A tyrosine on a helix of the target, a TusA family sulfurtransferase from the Terrabacteria group, meets both the heavy chain (HC) and the light chain (LC) of a designed antibody Fv.

Target: MTGPSAPAAVLDNRSAPCAIGLIRAAERVRALAPGQELEVLSRDRFAPYEVPLWAERDGHALLAQERTGLWPRRYWRFRIRRG

Starting design: VH: QVQLPESGPRLVKPSETLSLTCSVSGESSSSSFDILTWIRQHPGKGLEWIGNILSNGLATYSPSLKTRLTISIDTSKNQFYLRLNSATAADTAVYYCARAVWSFDSGSGYKQDENVWGQGTTVTVSS VL: DIVMTQSPLSLPVTPGEPASISCRSSQSLEDDYGDFDLDWYLQKPGQSPQLLIYLGSNRFSGVPDRFSGSGSGTYFTLKISRVEAEDVGVYYCMQTDDPPYTFGQGTKVEIK

In silico complex, binder last:
């Protein structure tokens, strides 16, 4: 095993506003063990602000954040480690 | 209320580090979030976004400046900072800081509750 | 980078008459939820920029109702229904969809 490669879960929030997606993210991350990683996908332009702040508020770590995908289907991808 | 350093025009020598401080005061609620931003305006030209920082210290940088740029925050002092290393004449500009406060309402969506810019600080990098 | 192109770059106006400024983006600023990641700012002479319109069409608090924003896709318009002398300055559009966030070149509005 050569390092982190796959998260324990992936939550696809690309069809939801960020505020609604965060309710789902909070529920999903509670189902993980501490130290396990959740990947969250979002198209909401507010995601790069709300997701990191939510993670800190709830005691999780933001490991990665990137804007990815091909135009016109660009989206945000976050990697969160349950605290 | 957003404030920039009170000194007048700043002179920076080439290759030195440009450092600015923005003082931000005012109340925020737990239902809102702040985006703290640095923007600059080159002589006789338009506006250029430099980067922003959140209250938890997470910063996002303009790719063209990223290798020389650090934005940081000290929430205990209500200040956030710009450091731009290896200054050149191309960094001569008026530098602004700004605070945007956003909230979400289930009925009306996202709303910008505050948008305030500092008065601007002129920085000159003399060759 | 998303390129923002404003038109016109210079707009002489007569007080009391309408004015219109357009902004085009090199990529769509519309998301799947109908929001538009486009803001309008005014920089009055000797002042810092001030927000007029956010998310395409929302008027910021304290901005007179003679200002309105509209558009979709890659084309956006700021309208002033009746220009007043205090409306002079440089107007900027700004996209907030994809970093680096970028501004249009500015439209200088002045009384003729």
């Amino acid at each position: 095993m050569t390092g982190p490669s796959a998260p324990a879960a992936v939550l696809d929030n690309r069809s939801a506003p960020c505020a609604i997606g965060l309710i789902r993210a909070a529920e999903r991350v509670r189902a993980l063990a501490p130290g396990q990683e959740l990947e969250v996908l979002s198209r909401d332009r507010f995601a790069p602000y709300e997701v990191p702040l939510w993670a800190e508020r709830d005691g999780h770590a933001l490991l990665a954040q990137e804007r990815t995908g091909l135009w016109p289907r660009r989206y945000w991808r976050f990697r969160i480690r349950r605290g | 209320q957003v404030q920039l350093p009170e000194s007048g025009p700043r002179l920076v020598k080439p290759s030195e580090t440009l450092s600015l401080t923005c003082s931000v005061s005012g109340e925020s609620s737990s239902s809102s979030f702040d985006i703290l931003t640095w923007i600059r305006q080159h002589p006789g030209k338009g506006l250029e976004w430099i980067g922003n920082i959140l209250s938890n210290g997470l910063a996002t940088y303009s790719p063209s400046l990223k290798t020389r740029l650090t934005i940081s925050i000290d929430t205990s002092k209500n200040q956030f900072y710009l450091r731009l290393n290896s200054a050149t004449a191309a960094d001569t500009a008026v530098y602004y800081c700004a605070r945007a406060v956003w909230s979400f309402d289930s009925g009306s969506g996202y709303k910008q509750d505050e948008n305030v810019w500092g008065q601007g600080t002129t920085v000159t990098v003399s060759s | 980078d998303i390129v923002m192109t404003q038109s016109p770059l210079s707009l002489p106006v007569t007080p009391g008459e309408p004015a219109s400024i357009s902004c085009r983006s090199s990529q769509s600023l519309e998301d799947d939820y109908g929001d538009f990641d486009l803001d309008w700012y005014l920089q009055k002479p000797g002042q810092s920029p001030q927000l007029l319109i956010y998310l395409g069409s929302n008027r910021f608090s304290g901005v007179p109702d003679r200002f309105s924003g509209s558009g979709s896709g890659t084309y956006f318009t700021l309208k002033i229904s009746r220009v007043e002398a205090e409306d002079v300055g440089v107007y900027y559009c700004m996209q907030t969809d994809d970093p680096p966030y970028t501004f249009g070149q500015g439209t200088k509005v002045e009384i003729k």

That tyrosine is Y49. Binder residues carry an HC or LC prefix, target residues carry none, and numbering is sequential along each chain. All structures and binding outcomes here come from prediction, with nothing measured.

## Design 1: HC D113T

HC D113, in CDR-H3, makes no lasting contact with the target. The substitution is predicted to be tolerated, without gain, and is not kept. Threonine makes none either, which may explain the indifference.

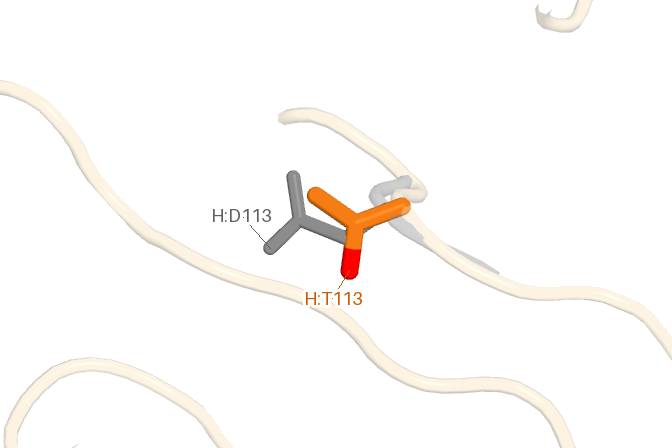
HC D113T, with no target residue near enough to draw; close-ups show old side chains gray, new ones orange and target residues blue. Throughout, dashed lines are the polar contacts of just the one model drawn; the discussion ignores those that don't recur across predictions.

## Design 2: HC L54Q

In CDR-H2, HC L54 rests against Y49 and L53. With glutamine, the modelled interaction gets weaker. The new residue hydrogen-bonds to the Y49 backbone, but both it and HC N56 lose L53, and LC L55 leaves F46. The polar bond apparently cannot repay the lost hydrophobic packing.

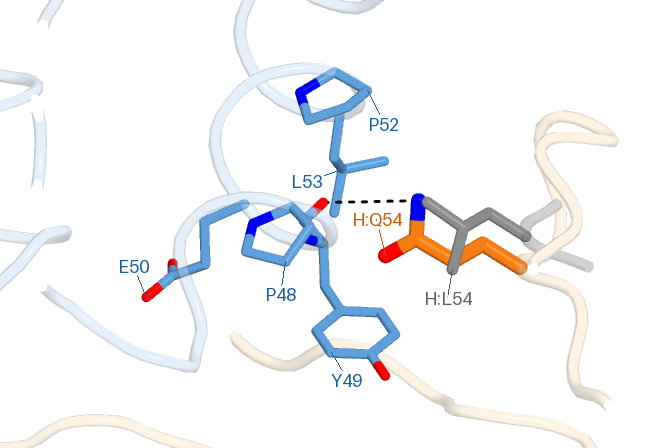
HC L54Q beside Y49, P52 and L53.

## Design 3: HC Y110V

HC Y110, in CDR-H3, lies against F46 and E50 and hydrogen-bonds to the latter. Valine is expected to reduce affinity sharply. No reliable binding arrangement emerges, plausibly because valine has neither the ring's reach nor its hydroxyl.

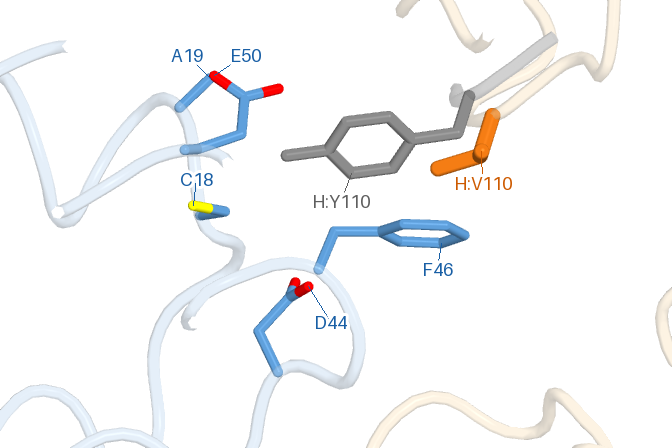
HC Y110V with C18, F46 and E50.

## Design 4: HC F33W

The ring of HC F33, in CDR-H1, nestles among F46, Y49, E50 and L53. Tryptophan ranks lower. Its placement is too uncertain to read contacts from, though the larger ring may overfill this space.

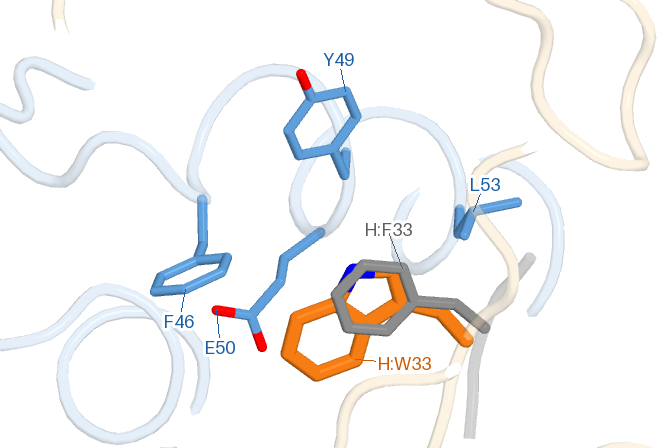
HC F33W among F46, Y49, E50 and L53.

## Design 5: HC Y110S + LC Y33F + LC P99L

HC Y110 engages F46 and E50. LC Y33, in CDR-L1, covers S15, A16 and P17 and hydrogen-bonds to the A16 backbone, while LC P99, in CDR-L3, touches W76. The combination is predicted to be severely damaging, and the complex cannot be modelled with confidence. Design 3 makes the loss of HC Y110 a suspect, but this result cannot separate the substitutions.

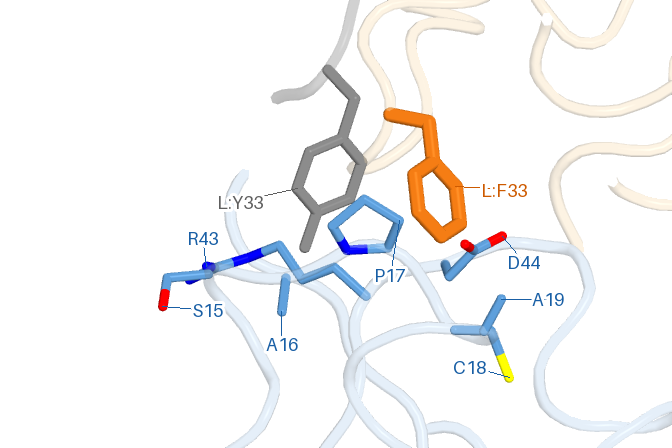
LC Y33F, laid onto the earlier design's pose, near S15, A16 and P17.

## Design 6: LC P99L

LC P99, the contact with W76, now changes alone. The design ranks level with the start. Leucine only grazes W76, suggesting that close packing here is dispensable and that this substitution alone does not account for design 5.

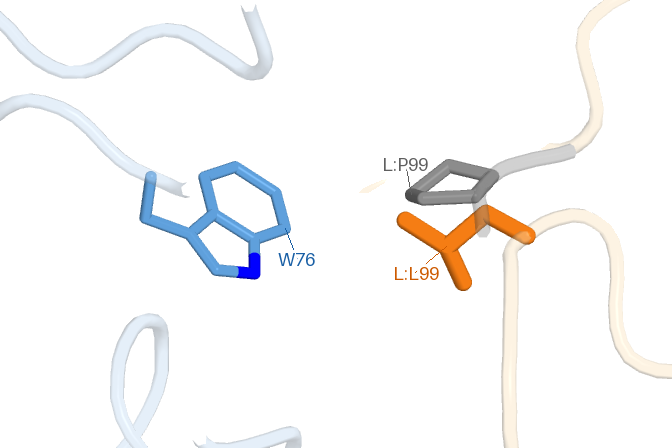
LC P99L next to W76.

## Design 7: LC D98P

LC D98, in CDR-L3, forms a salt bridge with R67. Proline leaves predicted affinity about the same. It hardly reaches R67, but LC D97 picks up contact with R45, which might offset the missing bridge.

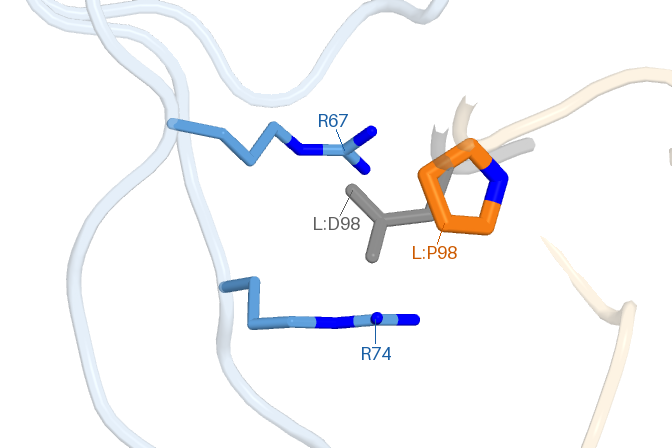
LC D98P with R67 and R74.

## Design 8: LC D98R

The same acidic partner of R67 becomes arginine. This is expected to reduce affinity. A positive charge now sits close to R67, and LC Q27 loses W71. Given the proline result, repulsion is a likelier cause than removal of the salt bridge.

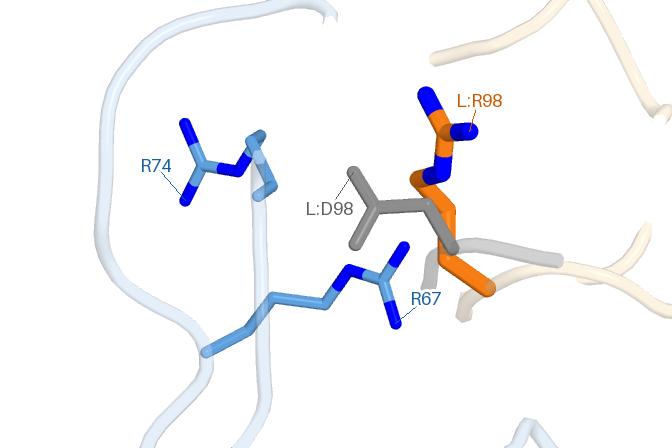
LC D98R with R67 and R74.

## Design 9: HC Y110I

Isoleucine replaces the tyrosine that meets F46 and E50. The design ranks far lower, with no dependable placement on the target. Branched hydrophobic bulk seems a poor stand-in for a flat ring with a polar tip.

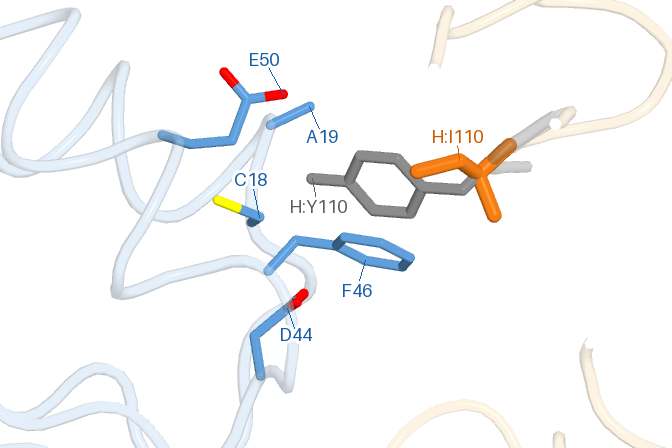
HC Y110I near A19, F46 and E50.

## Design 10: HC Y110D

Aspartate takes the same position facing F46 and E50. The modelled interaction gets much weaker, and its geometry is uncertain. Repulsion from E50 may contribute, but uncharged replacements also fare badly, so losing the tyrosine is the simpler explanation.

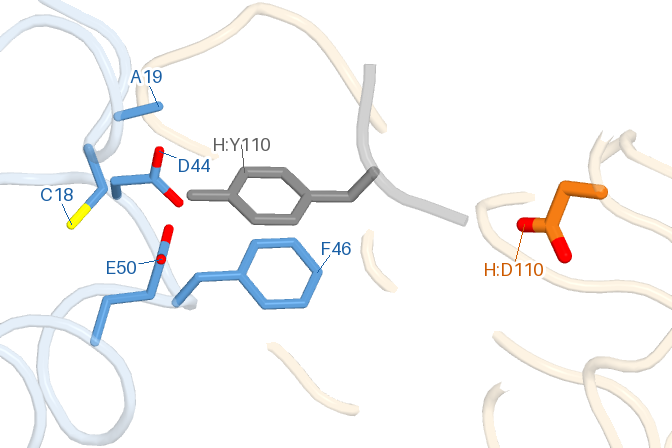
HC Y110D, laid onto the earlier design's pose, near D44, F46 and E50.

## Design 11: HC N56L

HC N56, in CDR-H2, leans on L53 and E56. Leucine is predicted to be tolerated, leaving the start as the best design so far. It adds contact with P52 while HC L54 loses L53, so packing appears merely redistributed.

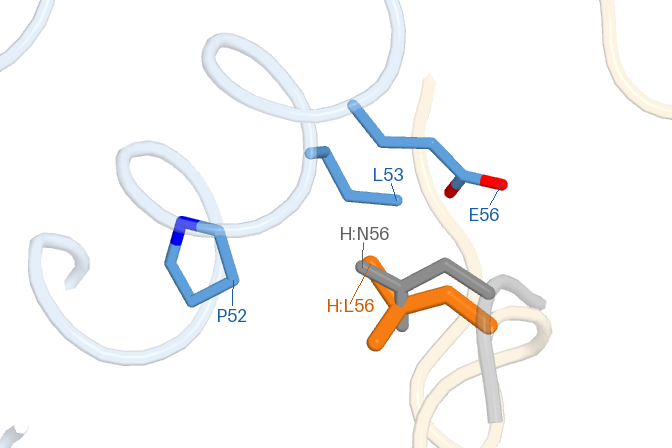
HC N56L against P52, L53 and E56.

## Design 12: HC Q112M

HC Q112, in CDR-H3, has no persistent target contact. Methionine is expected to enhance affinity and is carried forward. It has no stable contact either, so direct interactions do not explain the gain; an effect on loop shape is possible.

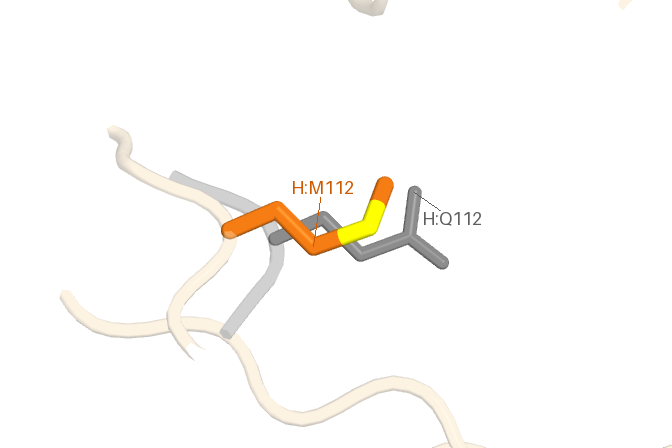
HC Q112M, with no target residue near enough to draw.

## Design 13: LC D37S

In the best design so far, LC D37 of CDR-L1 lies against R45 and forms a salt bridge with it. The ranking holds steady with serine, which is not kept. Serine hydrogen-bonds to R45, LC L55 also reaches R45, and the LC D97 backbone bonds to R67, while HC F104 loses I20. These exchanges seem to balance.

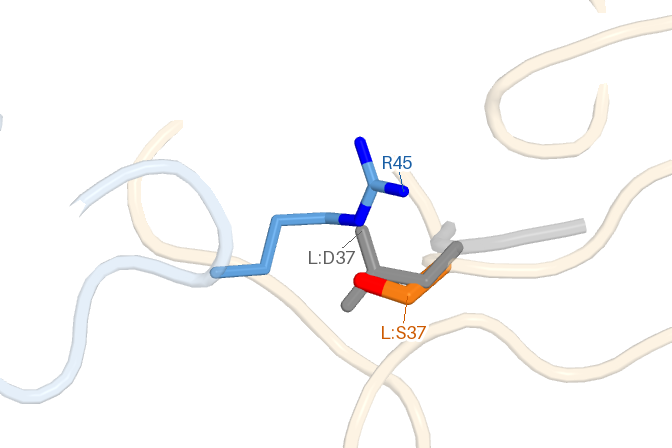
LC D37S beside R45.

## Design 14: LC Y33D

LC Y33 now touches A16 and P17 and hydrogen-bonds to the A16 backbone. Aspartate is predicted to be neutral and is not kept. It sits near the like-charged D44, a cost perhaps offset as LC D32 meets R43 and the LC D97 backbone bonds to R67.

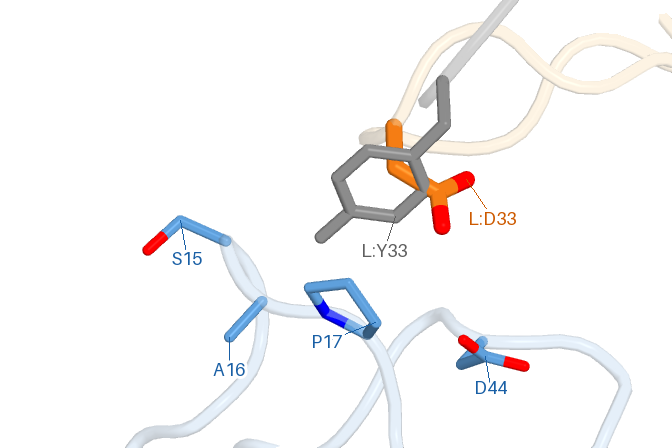
LC Y33D near A16, P17 and D44.

## Design 15: LC Y33D + LC D37S + LC Y101F

LC Y33 contacts A16 and P17, LC D37 pairs with R45, and LC Y101, in CDR-L3, hydrogen-bonds to Y49. With all three replaced, the modelled interaction gets stronger, giving a new best design so far.

LC D33 has no lasting contact, LC S37 hydrogen-bonds to R45, and LC F101 only brushes Y49. R45 gains a salt bridge with LC D31, a backbone hydrogen bond from LC D35 and packing from LC L55, but loses its bond to the LC T96 backbone. HC F104 leaves I20, and HC Y110 loses a bond to the A16-adjacent helix, at the A19 backbone. Reorganization around R45 may explain the gain. LC Y101F is the only substitution not tried alone, so its own effect cannot be told from cooperation among the three.

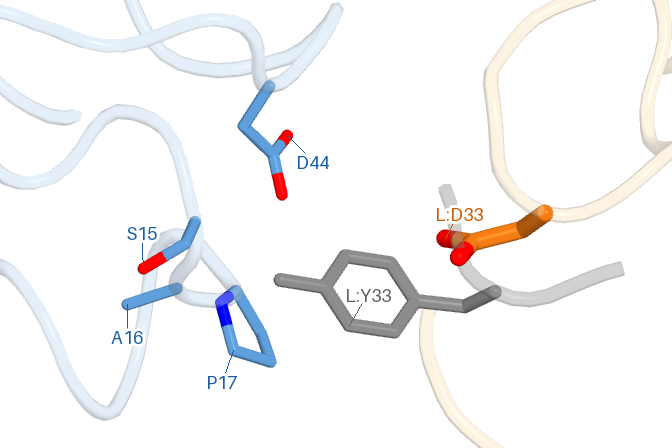
LC Y33D within the triple substitution, near S15, A16, P17 and D44.

## Design 16: HC D113T

HC D113, still without a regular target contact, again becomes threonine. This time the substitution is predicted to be advantageous, and it is kept. Threonine gains no contact and HC F33 loses F46, so the contacts offer no explanation. The contrast with design 1 suggests dependence on the intervening substitutions, perhaps the adjacent HC M112.

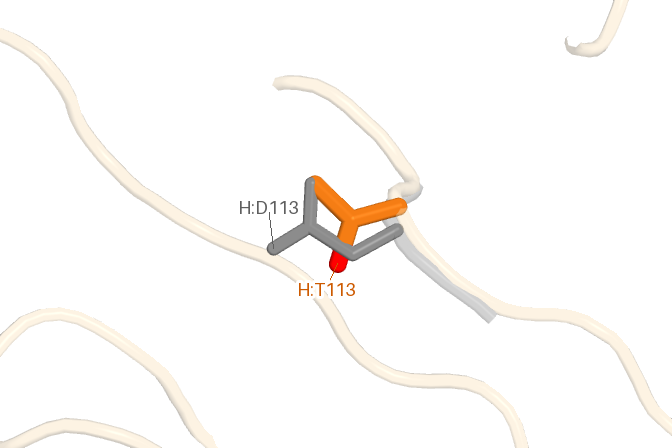
HC D113T, with no target residue near enough to draw.

## Design 17: HC N56R + HC L58F + LC F101I

HC N56 touches L53 and E56 and now hydrogen-bonds to the P52 backbone. Its CDR-H2 neighbour HC L58 rests on P52, and LC F101 skims Y49. The design ranks far lower and is dropped.

HC R56 keeps the packing without the hydrogen bond, HC F58 extends from P52 to L62 and Q65, and LC I101 loses Y49. LC D98 gains a salt bridge with R74. The lost bond, extra bulk in CDR-H2 or the missing ring could each outweigh these additions; none is isolated.

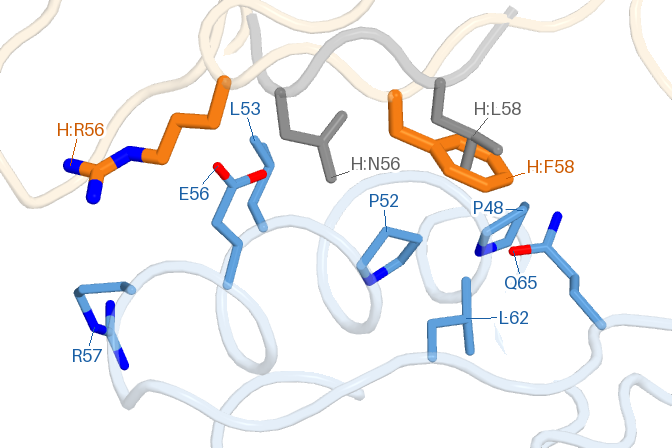
HC N56R + HC L58F near P52, L53, E56, L62 and Q65.

## The resulting design

Design 16 is the overall best, carrying HC Q112M + HC D113T + LC Y33D + LC D37S + LC Y101F. It ranks far higher than the start, though confidence in its predicted interface is only moderate.

Final sequence: VH: QVQLPESGPRLVKPSETLSLTCSVSGESSSSSFDILTWIRQHPGKGLEWIGNILSNGLATYSPSLKTRLTISIDTSKNQFYLRLNSATAADTAVYYCARAVWSFDSGSGYKMTENVWGQGTTVTVSS VL: DIVMTQSPLSLPVTPGEPASISCRSSQSLEDDDGDFSLDWYLQKPGQSPQLLIYLGSNRFSGVPDRFSGSGSGTYFTLKISRVEAEDVGVYYCMQTDDPPFTFGQGTKVEIK

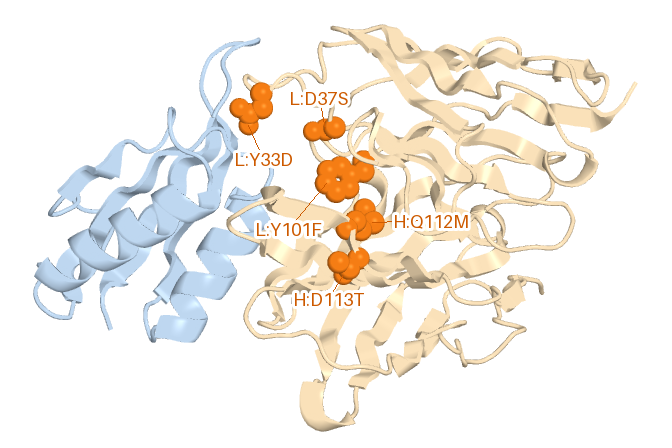
The final complex, with the target pale blue, the binder pale orange and side chains that differ from the start as orange spheres.

## What the target wants

The predictions favor a largely hydrophobic HC surface against F46 and the helix bearing Y49. The clearest preference is for HC Y110, whose ring meets F46 and which hydrogen-bonds to E50. Against Y49 and L53, HC F33 is preferred to tryptophan and HC L54 to glutamine. HC I35, HC L58, HC W102 and HC F104 complete the patch, though none is tested alone.

On the LC side, the favored design offers acidic and hydrogen-bonding groups to the target's arginines: LC D31, LC S37 and the LC D35 backbone to R45, and LC D97 and LC D98 to R67. Individual salt bridges appear replaceable. The predictions also favor HC M112 and, in the final background, HC T113, despite their lack of stable contacts, so substitutions that are neutral alone merit another try in combination.

The changes to avoid, by these predictions, are replacing HC Y110 with a smaller non-aromatic residue, enlarging HC F33, making HC L54 polar, placing a positive charge beside R67, and combining bulkier CDR-H2 residues with loss of the LC F101 ring.